# Editing a minibinder against a TipAS antibiotic-recognition domain

The target is a TipAS antibiotic-recognition domain-containing protein.

Target sequence: MASKHAEFEKEYKTWQYKLEKEASDWTKAIIAESLKQGTYQQAINWINSLKPRYDESFPGGSAGAEINYLIEIAEDAHQAVLKQALSQKPKE

Starting binder sequence: MSRKEKREKTIRELNERRNKAAIKLIKFMVRKGIKLAKKYGVDYETLRRVVIEQLILAHRRGRIGGNFSEEQFRKKAEEIFDAVVFSEGFFN

Backbone model:
Amino acid sequence: MASKHAEFEKEYKTWQYKLEKEASDWTKAIIAESLKQGTYQQAINWINSLKPRYDESFPGGSAGAEINYLIEIAEDAHQAVLKQALSQKPKE
Amino acid sequence: MSRKEKREKTIRELNERRNKAAIKLIKFMVRKGIKLAKKYGVDYETLRRVVIEQLILAHRRGRIGGNFSEEQFRKKAEEIFDAVVFSEGFFN
């Protein structure tokens, strides 16, 4: 008999892998889009403008839960762009 | 406040937001685990093992947990797991 434990574990791991892949793809897209804004400061400002859209006060349900994960994505993108900016020469 | 102090304050605020997002992501992953465990009829010990293991692996991959060390993250994840399972009715 296929173990119900094995089926549970497989579906949970598959769901987590999909979620992490989507998060990685979103992070890359947000970084790339932010860098179209001009300067690094403009890129950071653009990323920060996204954060109110991911407010943790959203109602429950799967859509609400995924919005909390998107908040982490935006913070990861912000930190990546900030780190890149801090590795550059000062503009003035 | 000095330029260094302003930058340090900004970094602390970003870390606080990441830590709050990490807590909500832990809750999200635990709730998904509860839903799937009920679907497959698996026991508490299987639910706990699989969910905690997957949270730790996600933290090692840098996908969750902000600035928590692995030890801090595991402790937080276990505390949140127990609180969510107790309050949100895996046993109901």
């Amino acid at each position: 008999m296929a173990s119900k434990h094995a089926e549970f574990e497989k579906e949970y791991k598959t769901w987590q892998y999909k979620l992490e892949k989507e998060a990685s793809d979103w992070t890359k897209a947000i970084i790339a889009e932010s860098l179209k804004q001009g300067t690094y400061q403009q890129a950071i400002n653009w990323i920060n403008s996204l954060k109110p859209r991911y407010d943790e006060s959203f109602p429950g349900g799967s859509a609400g839960a995924e919005i909390n994960y998107l908040i982490e994505i935006a913070e990861d993108a912000h930190q990546a762009v900030l780190k890149q900016a801090l590795s550059q020469k000062p503009k003035e | 406040m000095s330029r260094k102090e302003k930058r340090e304050k900004t970094i602390r605020e970003l870390n606080e937001r990441r830590n709050k997002a990490a807590i909500k992501l832990i809750k999200f992953m635990v709730r998904k685990g509860i839903k799937l465990a009920k679907k497959y009829g698996v026991d508490y010990e299987t639910l706990r093992r699989v969910v905690i293991e997957q949270l730790i692996l996600a933290h090692r991959r840098g996908r969750i947990g902000g600035n928590f060390s692995e030890e801090q993250f595991r402790k937080k994840a276990e505390e949140i797991f127990d609180a969510v399972v107790f309050s949100e009715g895996f046993f109901n």

All structures here are computed rather than measured, as is every judgement that an edit strengthens, weakens or preserves binding.

1. Does predicted binding rise after the binder edits V30T and Y40D? No, it stays about flat, and the starting design remains the baseline. In the binder's first helix, Y40 lies against target E7, F8 and E11 and hydrogen-bonds to E11. Aspartate keeps only the F8 packing and puts a negative charge near E11. Position 30 gives up a marginal contact with target Y12, and binder D43 loses its hydrogen bond to target H5. The contacts do not explain why these losses cost so little.

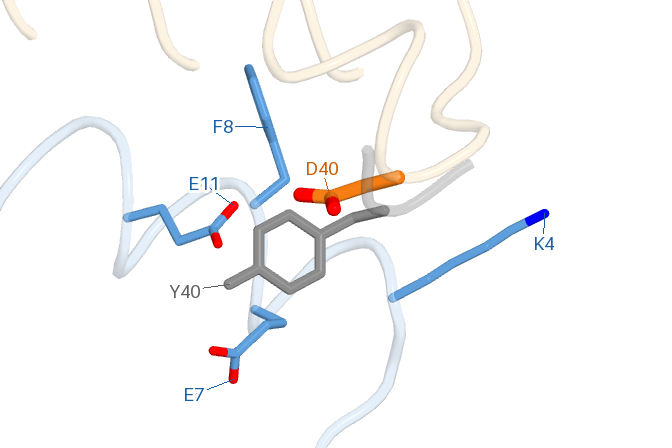
Y40D beside target K4, E7, F8 and E11, with the old side chain gray, the new one orange and target residues blue. These views use one predicted model apiece and draw its polar contacts as dashes; the text counts only contacts that most of the models share.

2. Should K6W, K24E and R63F be kept or cut? Keep them: predicted binding improves, and this variant becomes the baseline. In a binder loop, R63 touches only target E20, whereas phenylalanine also reaches L19, A23 and Y69. In the first helix, the previously unengaged position 6 now hydrogen-bonds to target Q41 and rests on L82, while position 24 stays against N68. The added aromatic packing plausibly outweighs binder L25 slipping off target Y69, though no edit is tested alone.

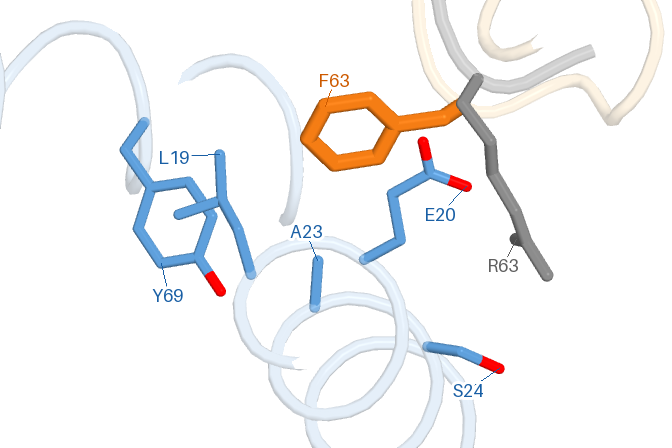
R63F with target L19, E20, A23, S24 and Y69.

3. Is the binder predicted to be worse than the baseline after A21G and Y40K? No, it is predicted to bind better, and both edits carry forward. Lysine at 40 keeps the contact with target F8 and forms a salt bridge with E11. Glycine at 21, in the first helix, gives up alanine's packing against target I71 and only grazes E72. The new charge pair may help, but binder K39 loses its own bridge to E11, so the source of the gain is unclear.

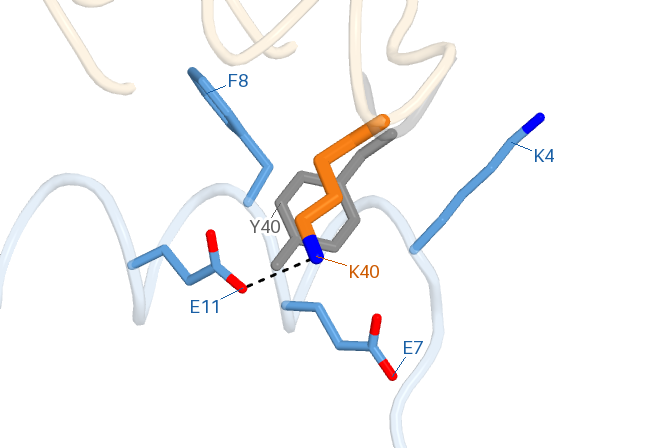
Y40K with target K4, E7, F8 and E11.

4. Would R18Q and F28H count as affinity-maturing edits? No, they erode predicted affinity and are dropped. Both sit in the first helix. R18 forms salt bridges with target E72 and D76, and neutral glutamine replaces these with hydrogen bonds in the same area. F28 lies among target W15, L19, A65 and Y69, while the smaller, more polar histidine holds only W15 and A65. Lost charge pairing, thinner hydrophobic packing or both could be responsible.

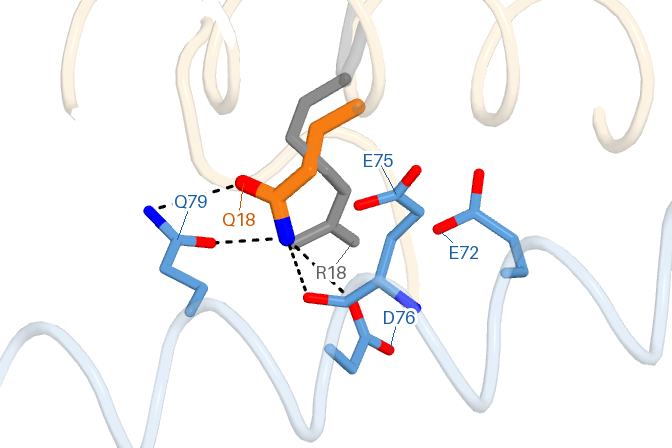
R18Q with target E72, E75, D76 and Q79.

5. Is the variant with R17I, L36I and Q54D predicted to bind more strongly? No, it appears to bind far more weakly, and the baseline stands. In the first helix, isoleucine at 17 trades a salt bridge with target E75 for packing against I71, and neighbouring binder R18 loses its hydrogen bond to target Q79. Binder I36 and, in the second helix, D54 retain their predecessors' partners. The lost bridge is the most visible suspect, although a differently branched or shorter side chain may fit the same partners less well.

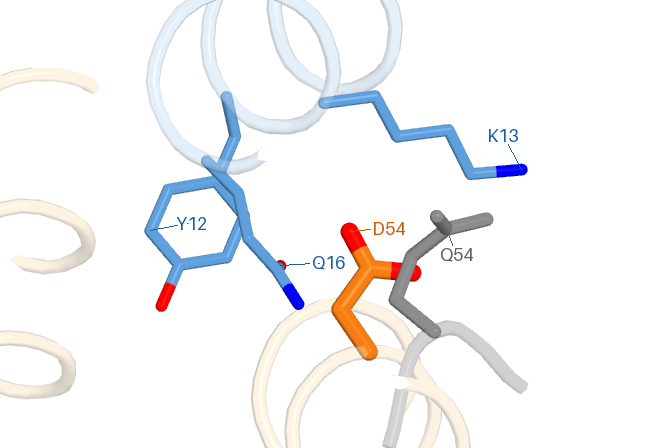
Q54D with target Y12, K13 and Q16.

6. What is the binding outcome of M29I and Q54E? Predicted binding is severely impaired, so neither edit stays. M29, in the first helix, packs against target W15 and Q16 and makes a backbone hydrogen bond with Y12. Isoleucine keeps W15 and gains L19 but loses the rest. Glutamate at 54 retains the backbone hydrogen bond with target Q16 but no longer packs against it. Both edits loosen the fit around Q16, which may explain the decline.

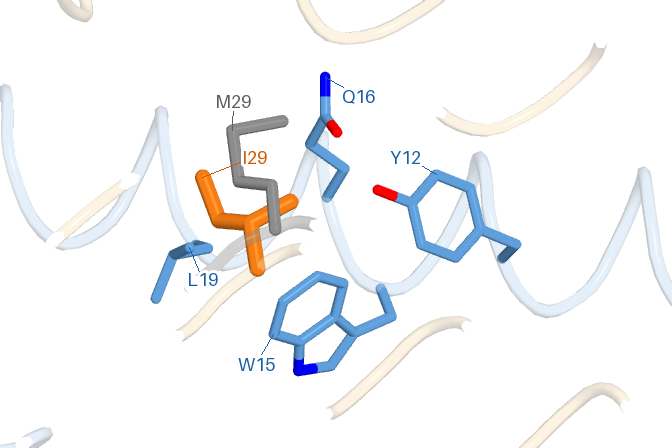
M29I with target Y12, W15, Q16 and L19.

7. Does modelled binding rise after F28K and K40Y? No, it stays roughly level, and the baseline is unchanged. Lysine at 28 loses target W15 and A65, but its long side chain still lies against L19 and Y69 and its charge pairs with E66. Tyrosine at 40 recovers its packing on target E7 and E11, and binder K39 again bridges to E11. Either both edits are nearly neutral or one offsets the other.

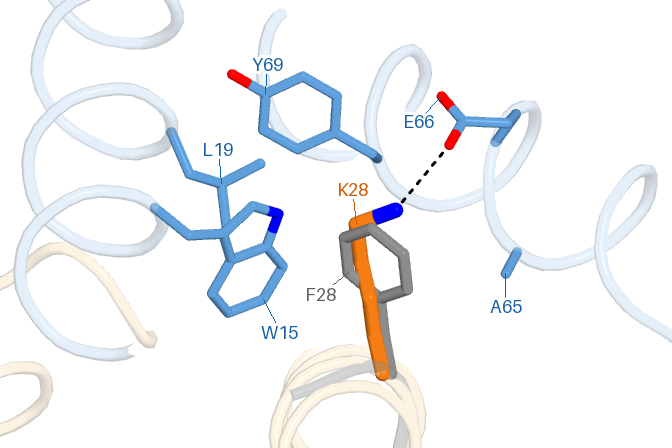
F28K with target W15, L19, A65, E66 and Y69.

8. What is the call on R17H, F28K and L36E: keep, cut or indifferent? Cut, because predicted binding worsens sharply. The binder shifts on the target. Histidine at 17 loses the bridge to target E75 and finds no steady partner, and lysine at 28 touches only A65. L36, in the first helix, normally nestles against target F8, E11 and Y12, whereas glutamate holds only F8 and brings like charge close to E11. Weakening several points along one helix probably unsettles its placement.

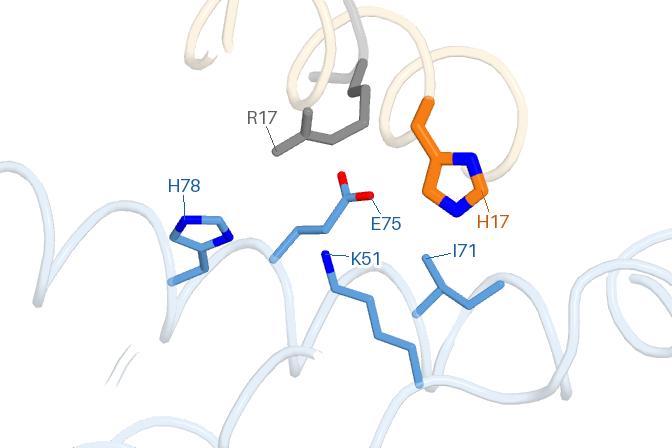
R17H with target K51, I71, E75 and H78.

9. Do F28K and L36R make a worse binder than the baseline? Yes, it is predicted to be far worse, and the pair is discarded. In the baseline, F28 covers the target patch around W15 and L19, and L36 covers the one around F8 and Y12. The variant cannot be placed reliably on the target, so its contacts are unknown. Putting charges at both positions may remove too much hydrophobic packing at once.

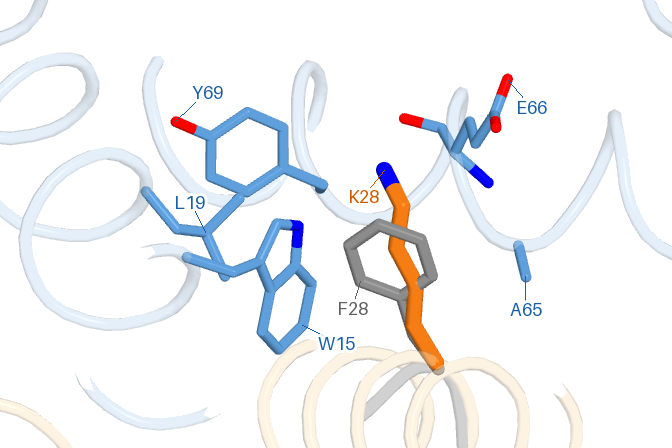
F28K, with the variant laid onto the earlier design's pose, beside target W15, L19, A65, E66 and Y69.

10. Would R7K and L36R mature affinity? No, computed affinity stays about the same, and the baseline holds. Early in the first helix, lysine at 7 rests on target L86 just as arginine does. Arginine at 36 keeps target F8 and exchanges E11 and Y12 for W15. L36R is thus tolerated here, with binder F28 present, and F28K is tolerated in variant 7, with L36 present. This suggests that the interface can spare one of these hydrophobic residues but not both, though the companion edits blur the comparison.

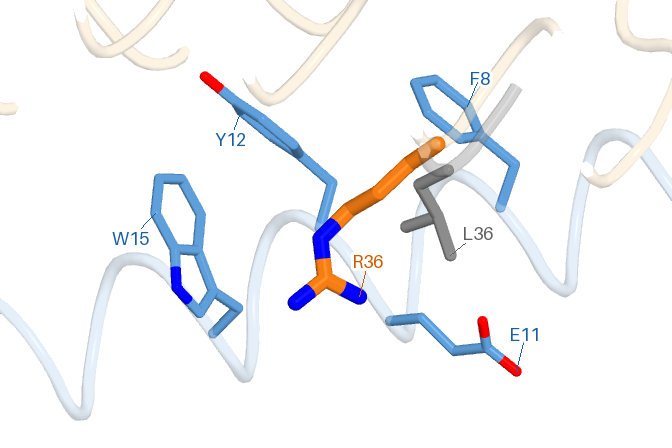
L36R with target F8, E11, Y12 and W15.

11. Is the variant with G33M and L36A expected to bind more strongly? No, it is predicted to bind much more weakly and is set aside. In the baseline's first helix, G33 just brushes target F8 and Y12, the same rings that L36 packs against. No dependable bound structure emerges for the variant. Methionine may crowd a spot where glycine leaves room, and alanine may be too short to replace leucine, but neither effect is isolated.

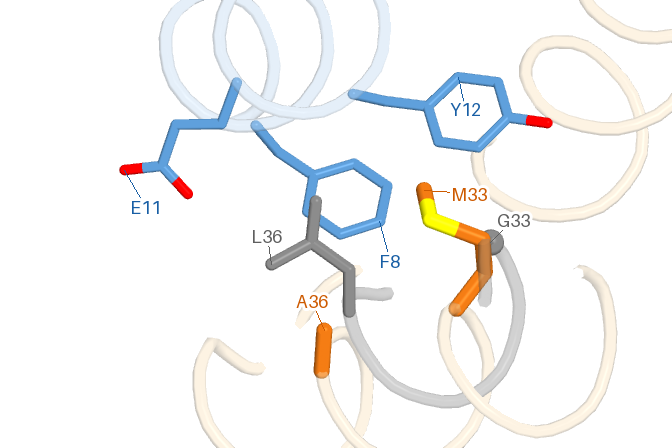
L36A and G33M with target F8, E11 and Y12.

12. How does binding fare with R3E and G21S? It is impaired in the prediction, and the baseline is retained. Near the binder's N-terminus, position 3 only skims the target's tail, at P90 and K91 before and K89 after. Serine at 21 adds packing and a hydrogen bond with target E72, and binder L14 regains target H78. These gains do not explain the decline, and they show that extra contacts need not improve a design.

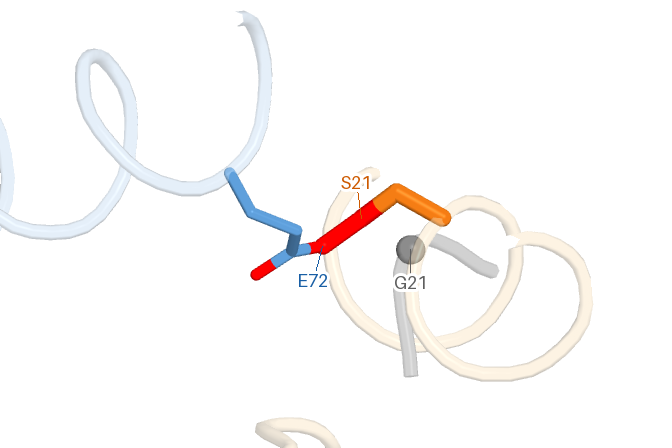
G21S with target E72.

13. Does predicted binding rise after R18Y, F28L and G33M? No, it falls steeply, and none of the edits is kept. The variant's placement is too uncertain to assign contacts. Tyrosine cannot reproduce R18's salt bridges with target E72 and D76, and leucine offers less surface than phenylalanine to the patch around target W15. G33M also appears in variant 11, with a similar result, which casts suspicion on bulk at 33 without proving it responsible.

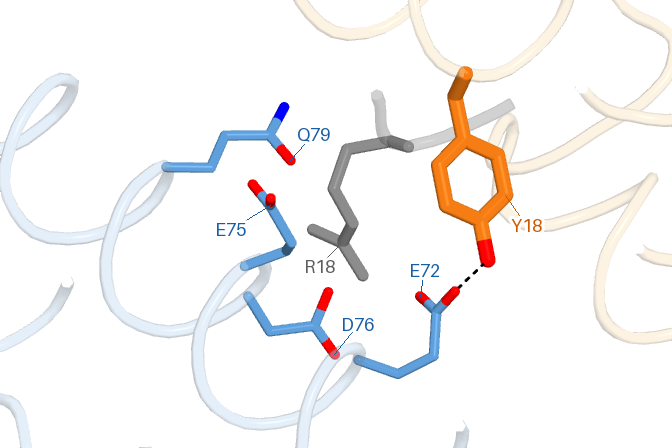
R18Y with target E72, E75, D76 and Q79.

14. Are L25I and K40Y edits to keep or to cut? Keep: modelled binding improves, making this the baseline. In the first helix, L25 scarcely reaches target Y69, while isoleucine packs against both Y69 and E72. Tyrosine at 40 exchanges lysine's salt bridge for a hydrogen bond to target E11 and broader packing. Nearby, binder K39, V42 and D43 regain contacts with target E11, K4 and H5, respectively. K40Y brings no net gain alongside F28K in variant 7, so the benefit here may come from I25, Y40 or both.

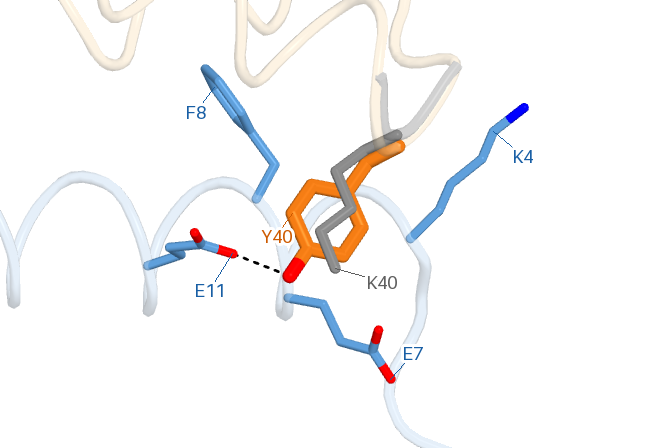
K40Y with target K4, E7, F8 and E11.

15. Is the binder worse than the baseline after A58R and R61K? Yes, its predicted binding is much weaker, and both edits are dropped. In the second helix, A58 sits lightly against target Q16 and E20. Arginine adds a hydrogen bond to Q16, but binder Q54 loses its backbone hydrogen bond with that residue, and binder F28 and F63 both lose target L19. Since lysine at 61 preserves the salt bridge with target E20, crowding by the large arginine seems the likelier cause.

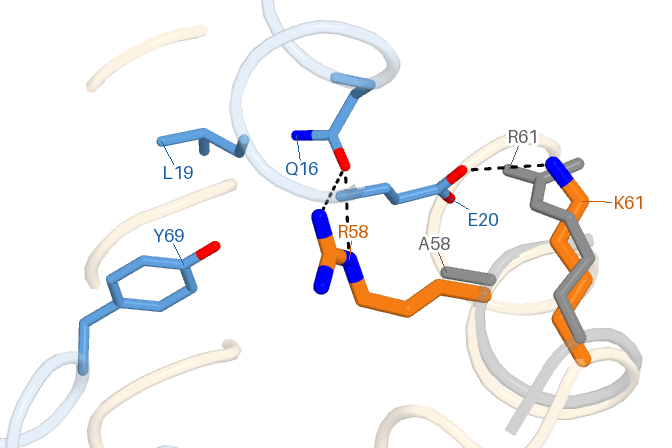
A58R and R61K with target Q16, L19, E20 and Y69.

16. Would L14A, K32R and V42A be considered affinity-maturing? No, they greatly erode predicted affinity, leaving the baseline in place. In the first helix, alanine at 14 loses leucine's packing against target H78 and Q79, while arginine at 32 keeps target Y12 and W15. In the following loop, alanine at 42 retains target F8 but loses K4 and H5. Binder K39 and Y40 also lose their polar links to target E11. Trimming hydrophobic side chains at widely separated sites probably loosens the fit.

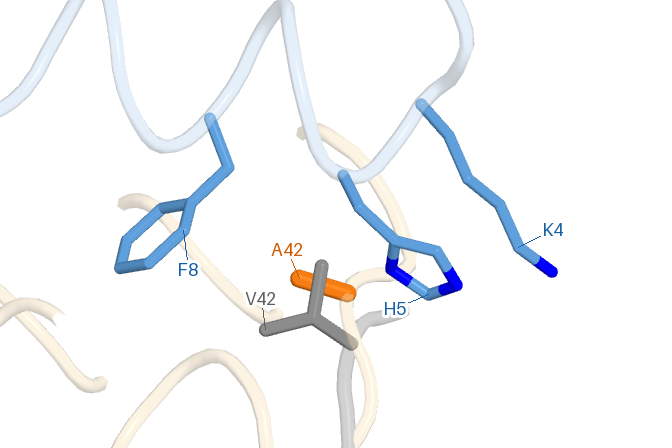
V42A with target K4, H5 and F8.

17. What happens to binding with R18L and T46Q? It is predicted to be heavily impaired, so the baseline stays. Leucine at 18 still touches target E75 but loses the salt bridges with E72 and D76 and the hydrogen bond to Q79. In the second helix, glutamine at 46 keeps threonine's packing against target H5 and F8 and hydrogen-bonds to the H5 backbone, while binder D43 loses its bond to H5. Removing the positive charge from an acidic patch is the likeliest cost, consistent with variants 4 and 13.

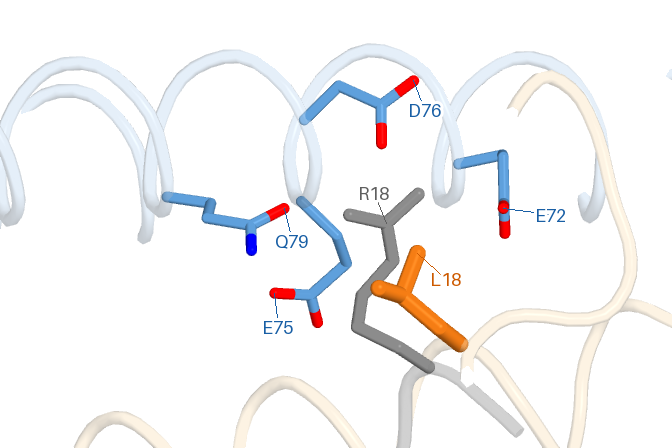
R18L with target E72, E75, D76 and Q79.

The best design overall is variant 14, which is predicted to bind far better than the start. It carries K6W, A21G, K24E, L25I and R63F, with position 40 back at its original tyrosine.

Final binder sequence: MSRKEWREKTIRELNERRNKGAIEIIKFMVRKGIKLAKKYGVDYETLRRVVIEQLILAHRRGFIGGNFSEEQFRKKAEEIFDAVVFSEGFFN

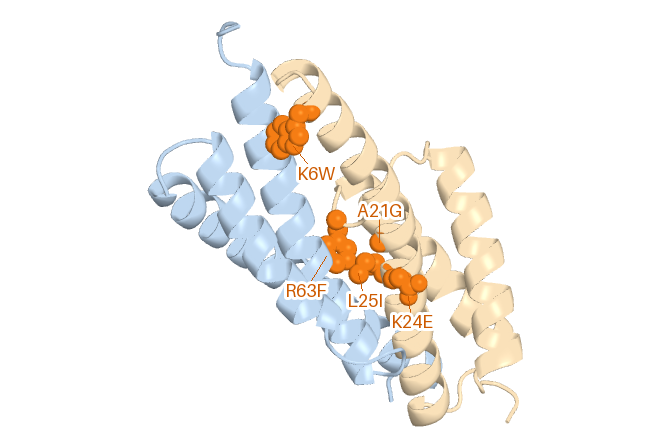
The whole final complex, with the target pale blue, the binder pale orange and side chains that differ from the start as orange spheres.

The predictions favor a binder that meets the target's acidic E72, E75 and D76 with arginines at 17 and 18, and covers its F8, Y12, W15, L19 and Y69 with hydrophobic side chains. The best design supplies these through isoleucine at 25, phenylalanine at 28 and 63, methionine at 29, leucine at 36 and valine at 42. It also sets leucine at 14 against target H78 and Q79, tryptophan at 6 against Q41, and glutamine at 54 against Q16. Binder position 40 is more permissive, with tyrosine and lysine each appearing in an improved variant.

The predictions also favor keeping binder positions 21, 33 and 58 small. They disfavor replacing the arginines at 17 and 18, charging 28 and 36 together, making 54 acidic, or shortening 14 and 42 together. Because every variant combines edits, these preferences for individual positions remain inferences.